A proline in a helix of the Tfp pilus assembly protein PilF lay at the heart of the site addressed here, with tyrosine and leucine side chains close by. The binder was an antibody Fv, mutated in successive rounds on the best design so far, termed the template. Nothing was tested at the bench: all structures and all effects on binding were computed.

Target sequence: MPKPGTEGSSVHRKLPKVKRVQTDDERVDEDLKVAKFYMRDDNLPGAYLRAQDAVKTQPDYSAAHYALAEIAQKMKKKDEAIAEFQTYLKLDPDGERAKEAHKALDQLK

Starting binder: VH: EVQLVESGGGLVKPGGSLKLSCAASGFTISDYFMSWVRQTPEKRLEWVAMISNDGDSTYYPDSVKGRFTISRDNAKNTLYLQMSSLRSEDTAMYYCARIGLPLNFDYWGQGTLVTVSA VL: DIQMTQSPASQSASLGESVTITCLASQTINNFLAWYQQKPGKSPQLLIYAADNLEDGVPSRFSGSGSGTKFSFKISSLQAEDFVSYYCQQSASSPLTFGGGTKLEIK

In silico complex, binder last:
Amino acid sequence: MPKPGTEGSSVHRKLPKVKRVQTDDERVDEDLKVAKFYMRDDNLPGAYLRAQDAVKTQPDYSAAHYALAEIAQKMKKKDEAIAEFQTYLKLDPDGERAKEAHKALDQLK
Amino acid sequence: EVQLVESGGGLVKPGGSLKLSCAASGFTISDYFMSWVRQTPEKRLEWVAMISNDGDSTYYPDSVKGRFTISRDNAKNTLYLQMSSLRSEDTAMYYCARIGLPLNFDYWGQGTLVTVSA
Amino acid sequence: DIQMTQSPASQSASLGESVTITCLASQTINNFLAWYQQKPGKSPQLLIYAADNLEDGVPSRFSGSGSGTKFSFKISSLQAEDFVSYYCQQSASSPLTFGGGTKLEIK
């Protein structure tokens, strides 16, 4: 299956009429975009379910753990938020959100 | 086969209390957010409660907040709804429902009827 | 809260015809809309999720479309078992809310 946005689909070439299977990268990207939409509307259950799916789909992807940590923190799930921020820092100690993760951990005691 | 079977409905006076149960089989409820949805005599559908898969988070609309408590016993594969301070407008068929992605109700039980009348 | 305005409240049609049911959301819900069928004496059943995705086992004569605030549900080539009630439901914002329903009756 070609990746999304890739040129040169199945050539001369009809795209399949049936729904194709998402790759793990595509699924996680969708999960995190949808979680952000849900967070904007303060729909914490929706955001949490999508961030959980992202982490389960790609447990080594640091951005998924950060997203789940932020959502868990807003939901007052203190232990989960701590664990997920710590996992983010383990995976990406110099990541774009590392300073924010450290600050969040300090605030969570 | 996925099944959700509600019980505990009945006739109750205003101000009264009632506890509903939902026995799940064919899947493990600890993997899912679960919900209660009710249908009024006028056939309107209203979401009334949702609980996270681990039970730590609960959500309610303003119409029942403070009066209804959703809970779960994952070891027994069972969902509950404790209703208190019941009002005539709470009269409805109460359905247990499983939450899917994206926050839709992908399996429903048969319902249990709650009638609140003087 | 997001209000879901479903129309029509009732609709008559004949076997083999097509019908369209509409839901309007009071604010954008992206594609976070589901459609349910409810047969008399039974609980609702999910037909369509995310506006246009058929749940497994749902006949292809059912379809959904729309995004943002306006959504349509269409049944092509009506069968006898289709003359029941239908509901939309938004999942973009808490509280989760349903349309008022459409009862489809055979002419």

The prefixes H: and L: mark the binder's heavy and light chains, and unprefixed residues belong to the target. Numbering runs sequentially along each chain, not by an antibody scheme.

In the starting model, H:Phe33, H:Met50, H:Tyr59 and H:Leu103 gathered around Pro45, H:Leu101 lay against Leu49, and H:Asp54 paired with Lys77. In the light chain, L:Phe32 covered Val34, Phe37 and Tyr38, while CDR-L3 made backbone hydrogen bonds with Tyr38 and Asn43.

## Round 1: L:A92K

The predicted effect of L:A92K on binding was neutral. In CDR-L3, L:Ala92 had made a backbone hydrogen bond with Asn43. Lysine retained it, lay against Asp41 and formed a salt bridge with that residue. The charges were complementary, but exposed ion pairs often barely repay the cost of shedding water, which may have applied here. The template was unchanged.

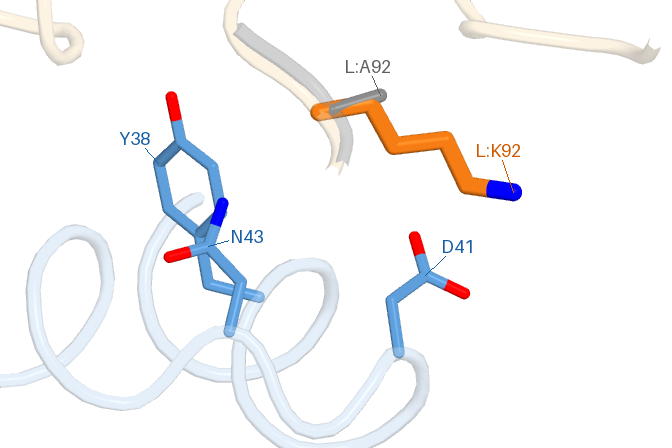
L:A92K near Tyr38, Asp41 and Asn43, with the old binder overlaid on the new pose; the old side chain is gray, the new one orange and target residues blue. Here and below, any dashes link polar atoms that lie close in one sampled model; only those that persist from model to model count as bonds in the text.

## Round 2: H:L103I

Benchmarked against the template, H:L103I ranked far lower for predicted binding. H:Leu103 in CDR-H3 had rested on Pro45, Gly46 and Leu49, whereas the isoleucine variant could not be placed reliably on the target. Isoleucine is the same size as leucine but branches next to the backbone, so shape probably mattered on this close-fitting surface. Leucine was retained.

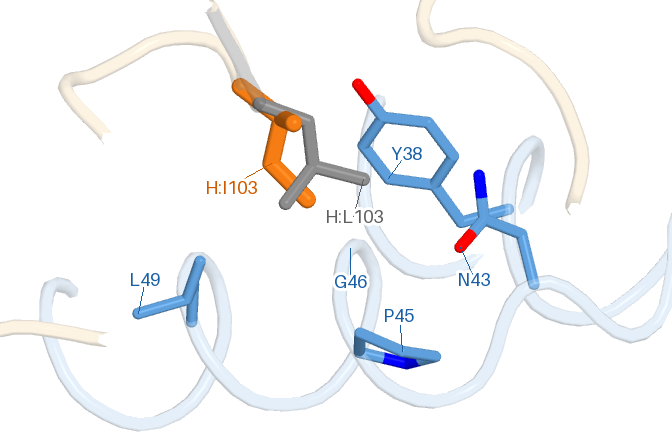
H:L103I overlaid on the earlier design's pose, with Tyr38, Asn43, Pro45, Gly46 and Leu49.

## Round 3: H:N53D

For H:N53D versus the template, the computed result was roughly equivalent binding. H:Asn53 in CDR-H2 had only grazed Tyr48 and Gln52, and aspartate accepted a hydrogen bond from Gln52. The cost of bringing a charge against a neutral partner may have offset the new bond. The mutation was not kept.

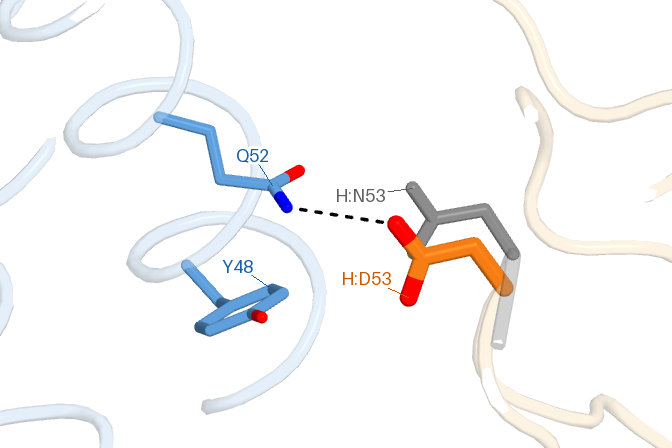
H:N53D beside Tyr48 and Gln52.

## Round 4: H:G55L

The H:G55L variant, built from the template, was predicted to be the weaker binder. H:Gly55 in CDR-H2 had no stable contact with the target, and the leucine variant gave no dependable pose, so contacts did not explain the loss. Glycine permits backbone angles that strain other residues, and the loop may have needed that freedom. Glycine stayed.

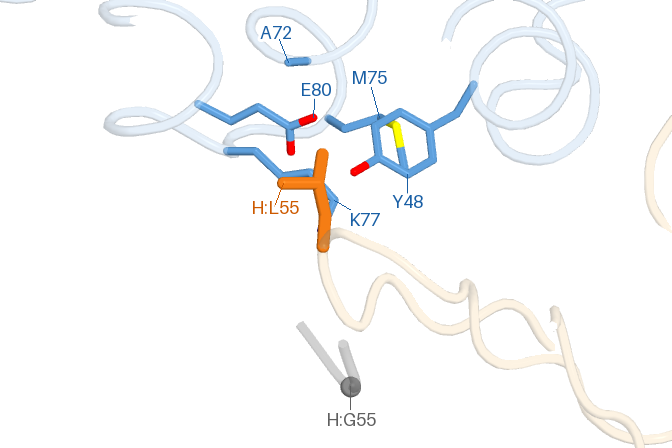
H:G55L superposed on the earlier design's pose, near Tyr48, Ala72, Met75, Lys77 and Glu80.

## Round 5: H:P102D

The predicted consequence of H:P102D was greatly strengthened binding. H:Pro102 in CDR-H3 had merely brushed Tyr38 and Arg50, whereas aspartate formed a salt bridge with Arg50. A carboxylate suits the flat, positively charged end of arginine, and this pairing probably drove the gain, although removing proline may also have relaxed the loop. The variant became the template.

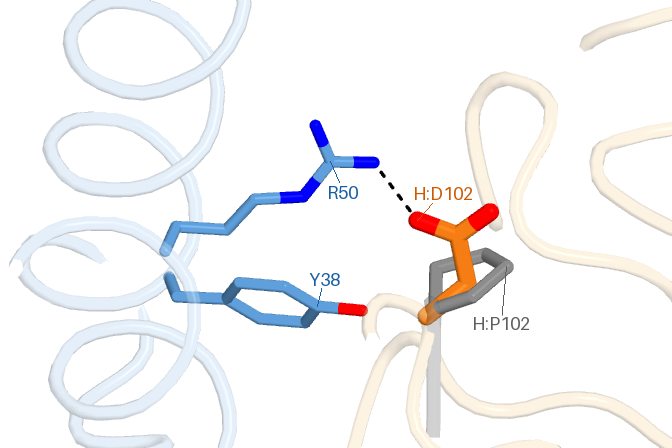
H:P102D with Tyr38 and Arg50.

## Round 6: H:S57N/L:N30S

H:S57N/L:N30S was expected to make the binder more potent at binding the target. H:Ser57 in CDR-H2 had scarcely reached Met75 and Lys77. The longer asparagine lay against Met75 and hydrogen-bonded to both its backbone and Lys77, as suits an amide that can donate and accept. In CDR-L1, L:Ser30 rested on Phe37 as L:Asn30 had, while L:Ala92 lost a contact with that ring. This round could not separate the two mutations, and both were carried forward.

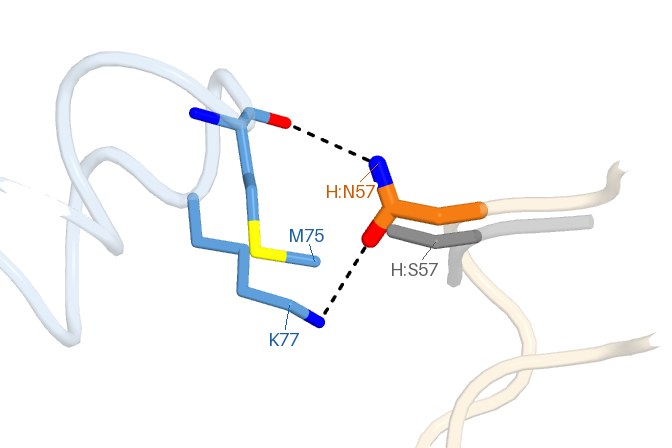
H:S57N beside Met75 and Lys77.

## Round 7: L:A92K

On the updated template, the modelled effect of L:A92K on binding was positive. As in round 1, lysine kept the backbone bond to Asn43 and paired with Asp41. This time it also lay against Phe37, and neighbouring L:Ser93 gained a hydrogen bond to Asp41. Lysine can rest its hydrocarbon stem on a ring while its tip meets an acid. The intervening mutations, perhaps the smaller L:Ser30 beside Phe37, may have allowed this fuller fit. The variant became the template.

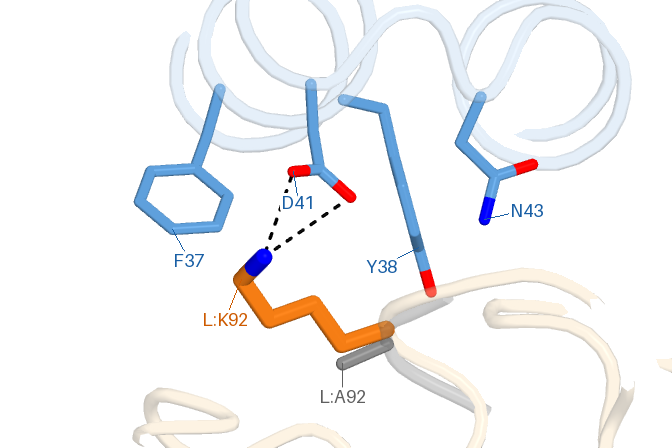
L:A92K among Phe37, Tyr38, Asp41 and Asn43.

## Round 8: H:D102Q/L:S91Y

Compared with the template, H:D102Q/L:S91Y ranked far lower for computed binding. H:Asp102 had paired with Arg50 and engaged Tyr38 through packing and a backbone hydrogen bond; neutral glutamine hardly met either. In CDR-L3, L:Ser91 had made a backbone bond with Tyr38, whereas tyrosine only skimmed Tyr38 and Asn43. H:Asp54 also came close to the like-charged Glu80. Lost charge pairing and added bulk were both plausible causes, and neither mutation was kept.

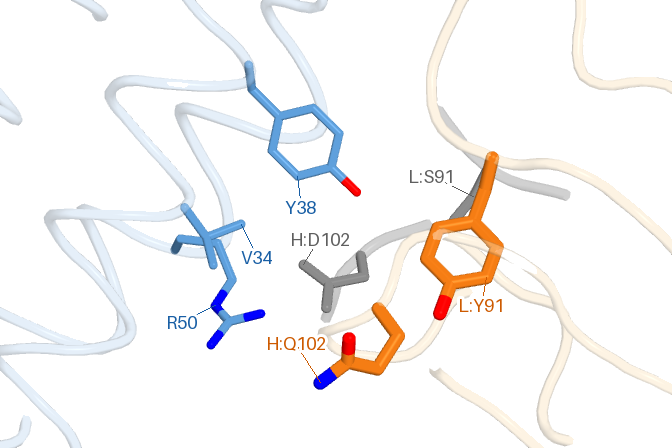
H:D102Q/L:S91Y with Val34, Tyr38 and Arg50.

## Round 9: L:N53W

For L:N53W versus the template, the prediction was about equal binding. L:Asn53 in CDR-L2 had hydrogen-bonded to Lys19, in a target loop, and tryptophan instead lay against Arg20. Aromatic rings pack well on arginine, so one modest contact seemed to have replaced another. The template stood.

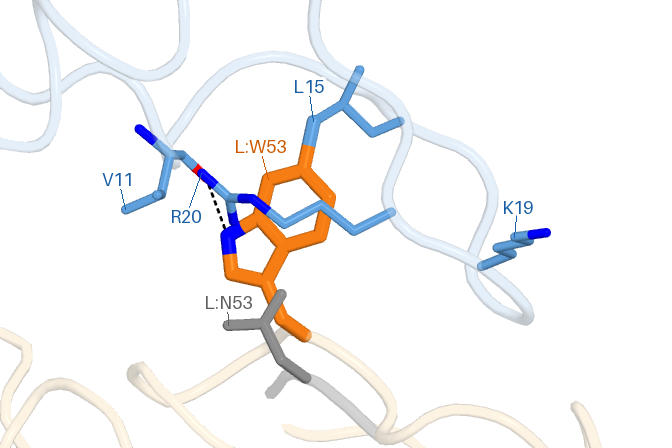
L:N53W near Val11, Leu15, Lys19 and Arg20.

## Round 10: H:S52D

Built from the template, the H:S52D variant was predicted to bind neither more strongly nor more weakly. H:Ser52 in CDR-H2 had made only glancing contact with Lys77, while aspartate packed against it and formed a salt bridge. H:Asp54 already offered this lysine a negative charge, so another acid may have been redundant. Serine was retained.

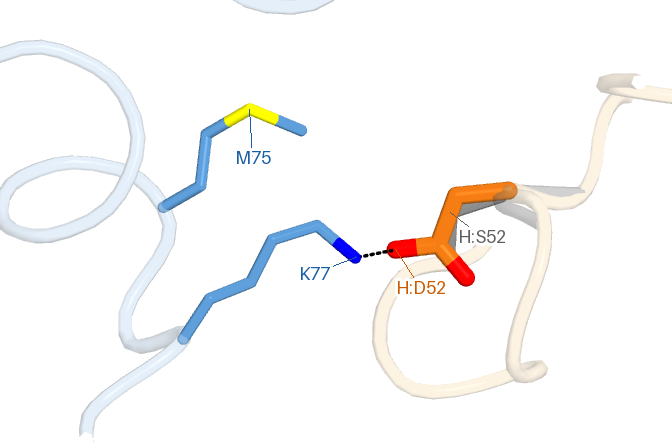
H:S52D beside Met75 and Lys77.

## Round 11: H:F33L/L:N53D

The computed consequence of H:F33L/L:N53D was weakened binding. In CDR-H1, H:Leu33 met Pro45, Tyr48 and Leu49 just as H:Phe33 had, and H:Leu103 regained contact with Leu49. L:Asp53 lost the bond to Lys19 and found no lasting partner. Leucine may have covered the hydrophobic patch less fully than the ring did, or the unpaired acid may have carried a cost, but the two were not tested separately. Both were discarded.

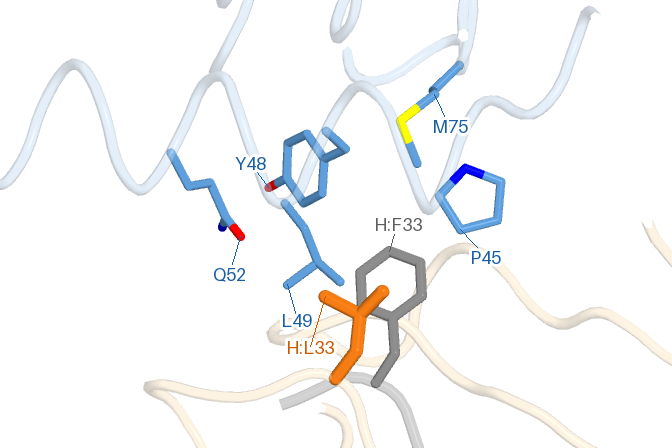
H:F33L with Pro45, Tyr48, Leu49, Gln52 and Met75.

## Round 12: H:N53W/H:L103T

H:N53W/H:L103T was predicted to leave the binder far less potent at binding the target. H:Trp53 lay against Tyr48, Met75 and Lys77, where asparagine had been marginal. H:Thr103 kept leucine's contact with Pro45 but not with Gly46. Elsewhere, hydrogen bonds appeared from H:Ser52 to Lys77 and from H:Asp102 to Tyr38, but H:Leu101 left Asp53, L:Ser91 lost its bond to Tyr38, and L:Ser93 lost its bond to Asp41.

Threonine branches like the isoleucine of round 2, which made it a suspect, although the bulky tryptophan could also have disturbed the interface. The template was unchanged.

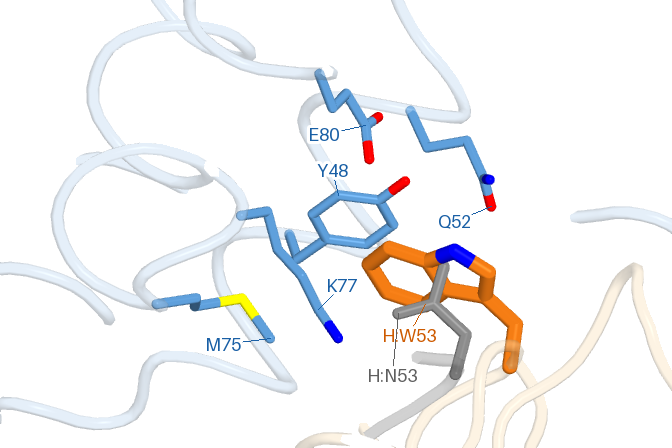
H:N53W among Tyr48, Gln52, Met75, Lys77 and Glu80.

## Round 13: H:N57S

The predicted effect of H:N57S on binding was negative. H:Asn57 had lain against Met75 and bonded to its backbone, whereas serine appeared too short to engage Met75 or Lys77 properly. This reversion isolated one of the round 6 mutations and showed that asparagine contributed in its own right, leaving the value of L:Ser30 unresolved. Asparagine stayed.

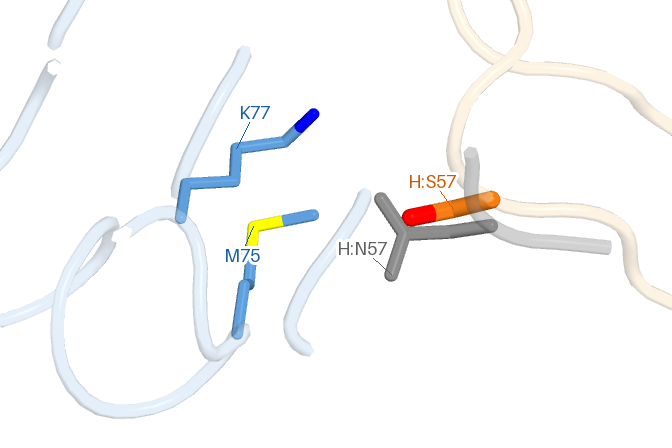
H:N57S beside Met75 and Lys77.

## Round 14: H:N53Q

Set against the template, H:N53Q ranked higher for predicted binding. H:Asn53 had only skirted Tyr48, Gln52 and Lys77, while glutamine, one methylene longer, hydrogen-bonded to Gln52, and the pose shifted. Aspartate had bonded to the same residue without benefit in round 3, on an earlier template, so the bond alone was an incomplete explanation. Greater reach, lack of charge or the altered pose may have made the difference. The variant became the template.

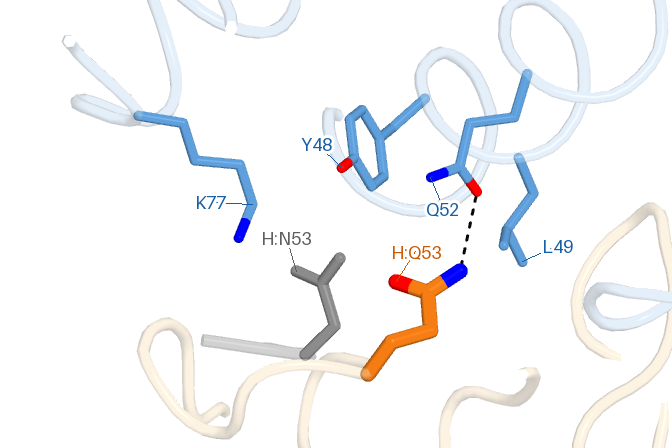
H:N53Q with Tyr48, Leu49, Gln52 and Lys77.

## Round 15: H:D54G

For H:D54G versus the template, modelled binding came out about the same. Glycine gave up the salt bridge between H:Asp54 and Lys77, but the pose shifted and H:Asp56, also in CDR-H2, took over the pairing. L:Asn53 lost its bond to Lys19. Together with round 10, this suggested that Lys77 was adequately served by one nearby acid, whichever position supplied it. The mutation was not adopted.

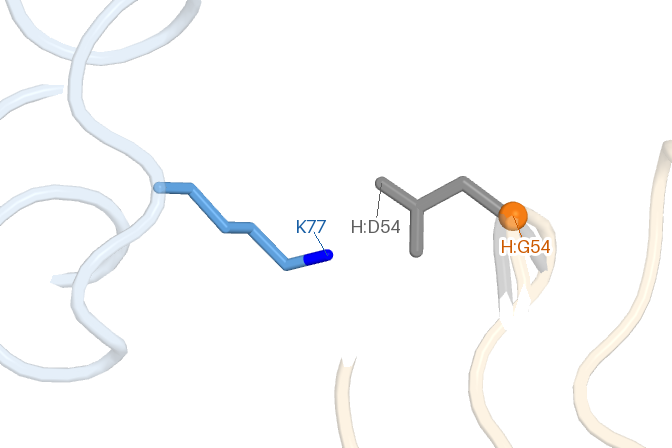
H:D54G near Lys77.

## Round 16: H:D31K/L:N53W

The H:D31K/L:N53W variant of the template was computed to be neither the stronger nor the weaker binder. At H:31 in CDR-H1, neither aspartate nor lysine held a contact with the target. L:Trp53 again exchanged the Lys19 bond for packing on Arg20, and the pose shifted. Since tryptophan alone had been neutral in round 9, the charge reversal probably mattered little. Neither mutation was kept.

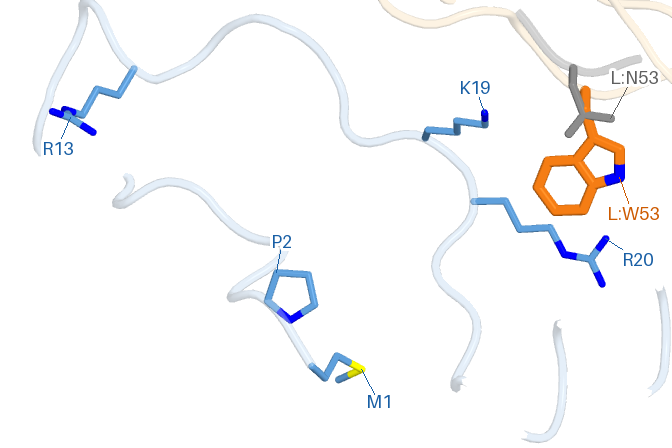
L:N53W near Met1, Pro2, Arg13, Lys19 and Arg20.

## Round 17: H:Q53N/L:K92S

The expected consequence of H:Q53N/L:K92S was greatly weakened binding. H:Asn53 lost glutamine's bond to Gln52 and returned to fleeting contacts. L:Ser92 preserved the backbone bond to Asn43 but lacked lysine's packing on Phe37 and Asp41 and its salt bridge. L:Ser93 also released Asp41, and the pose shifted. The result agreed with rounds 7 and 14, though it did not apportion the loss between the mutations. The template was retained.

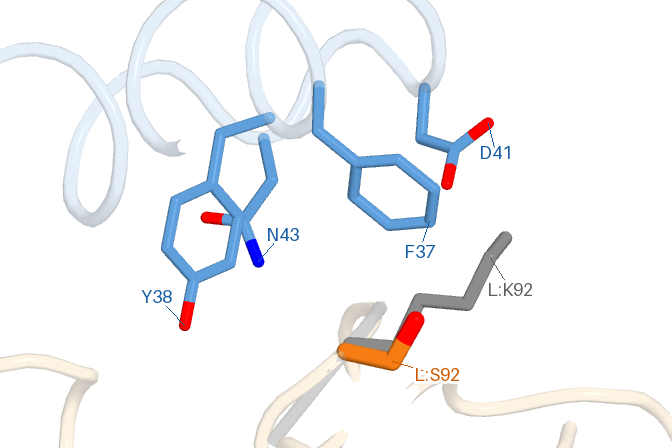
L:K92S with Phe37, Tyr38, Asp41 and Asn43.

## Final design

The best design was the round 14 template, carrying H:N53Q/H:S57N/H:P102D/L:N30S/L:A92K. It ranked far above the starting binder for predicted binding, and its interface was modelled with confidence.

Final binder: VH: EVQLVESGGGLVKPGGSLKLSCAASGFTISDYFMSWVRQTPEKRLEWVAMISQDGDNTYYPDSVKGRFTISRDNAKNTLYLQMSSLRSEDTAMYYCARIGLDLNFDYWGQGTLVTVSA VL: DIQMTQSPASQSASLGESVTITCLASQTISNFLAWYQQKPGKSPQLLIYAADNLEDGVPSRFSGSGSGTKFSFKISSLQAEDFVSYYCQQSKSSPLTFGGGTKLEIK

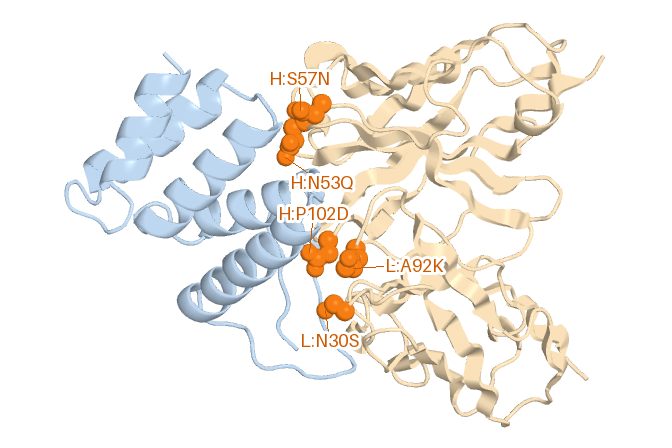
The whole final complex, with the target in pale blue, the binder in pale orange and side chains that differ from the start as orange spheres.

## What the predictions favored

The predictions favored a hydrophobic core bordered by well-placed polar groups. Pro45, Gly46, Tyr48 and Leu49 were covered by H:Phe33, H:Met50, H:Tyr59, H:Leu101 and H:Leu103, with leucine clearly preferred to isoleucine at H:103. L:Phe32 covered Val34, Phe37 and Tyr38, although it was never varied, nor were H:Met50, H:Tyr59 and H:Leu101.

Around this core, the largest predicted gain came from aspartate at H:102, facing Arg50. The models also favored asparagine at H:57 for the Met75 backbone, glutamine at H:53 for Gln52, and lysine at L:92 for Asp41, the last only in a setting where it also reached Phe37. One CDR-H2 acid appeared sufficient for Lys77, and neither tryptophan at L:53 nor lysine at H:31 offered a predicted advantage.

The predictions argued against a side chain branched next to the backbone at H:103 and against leucine in place of H:Gly55. On the weaker evidence of paired mutations, they also discouraged removing the charge at H:102 or L:92, adding bulk at L:91, shrinking H:Phe33, and placing tryptophan at H:53 or aspartate at L:53.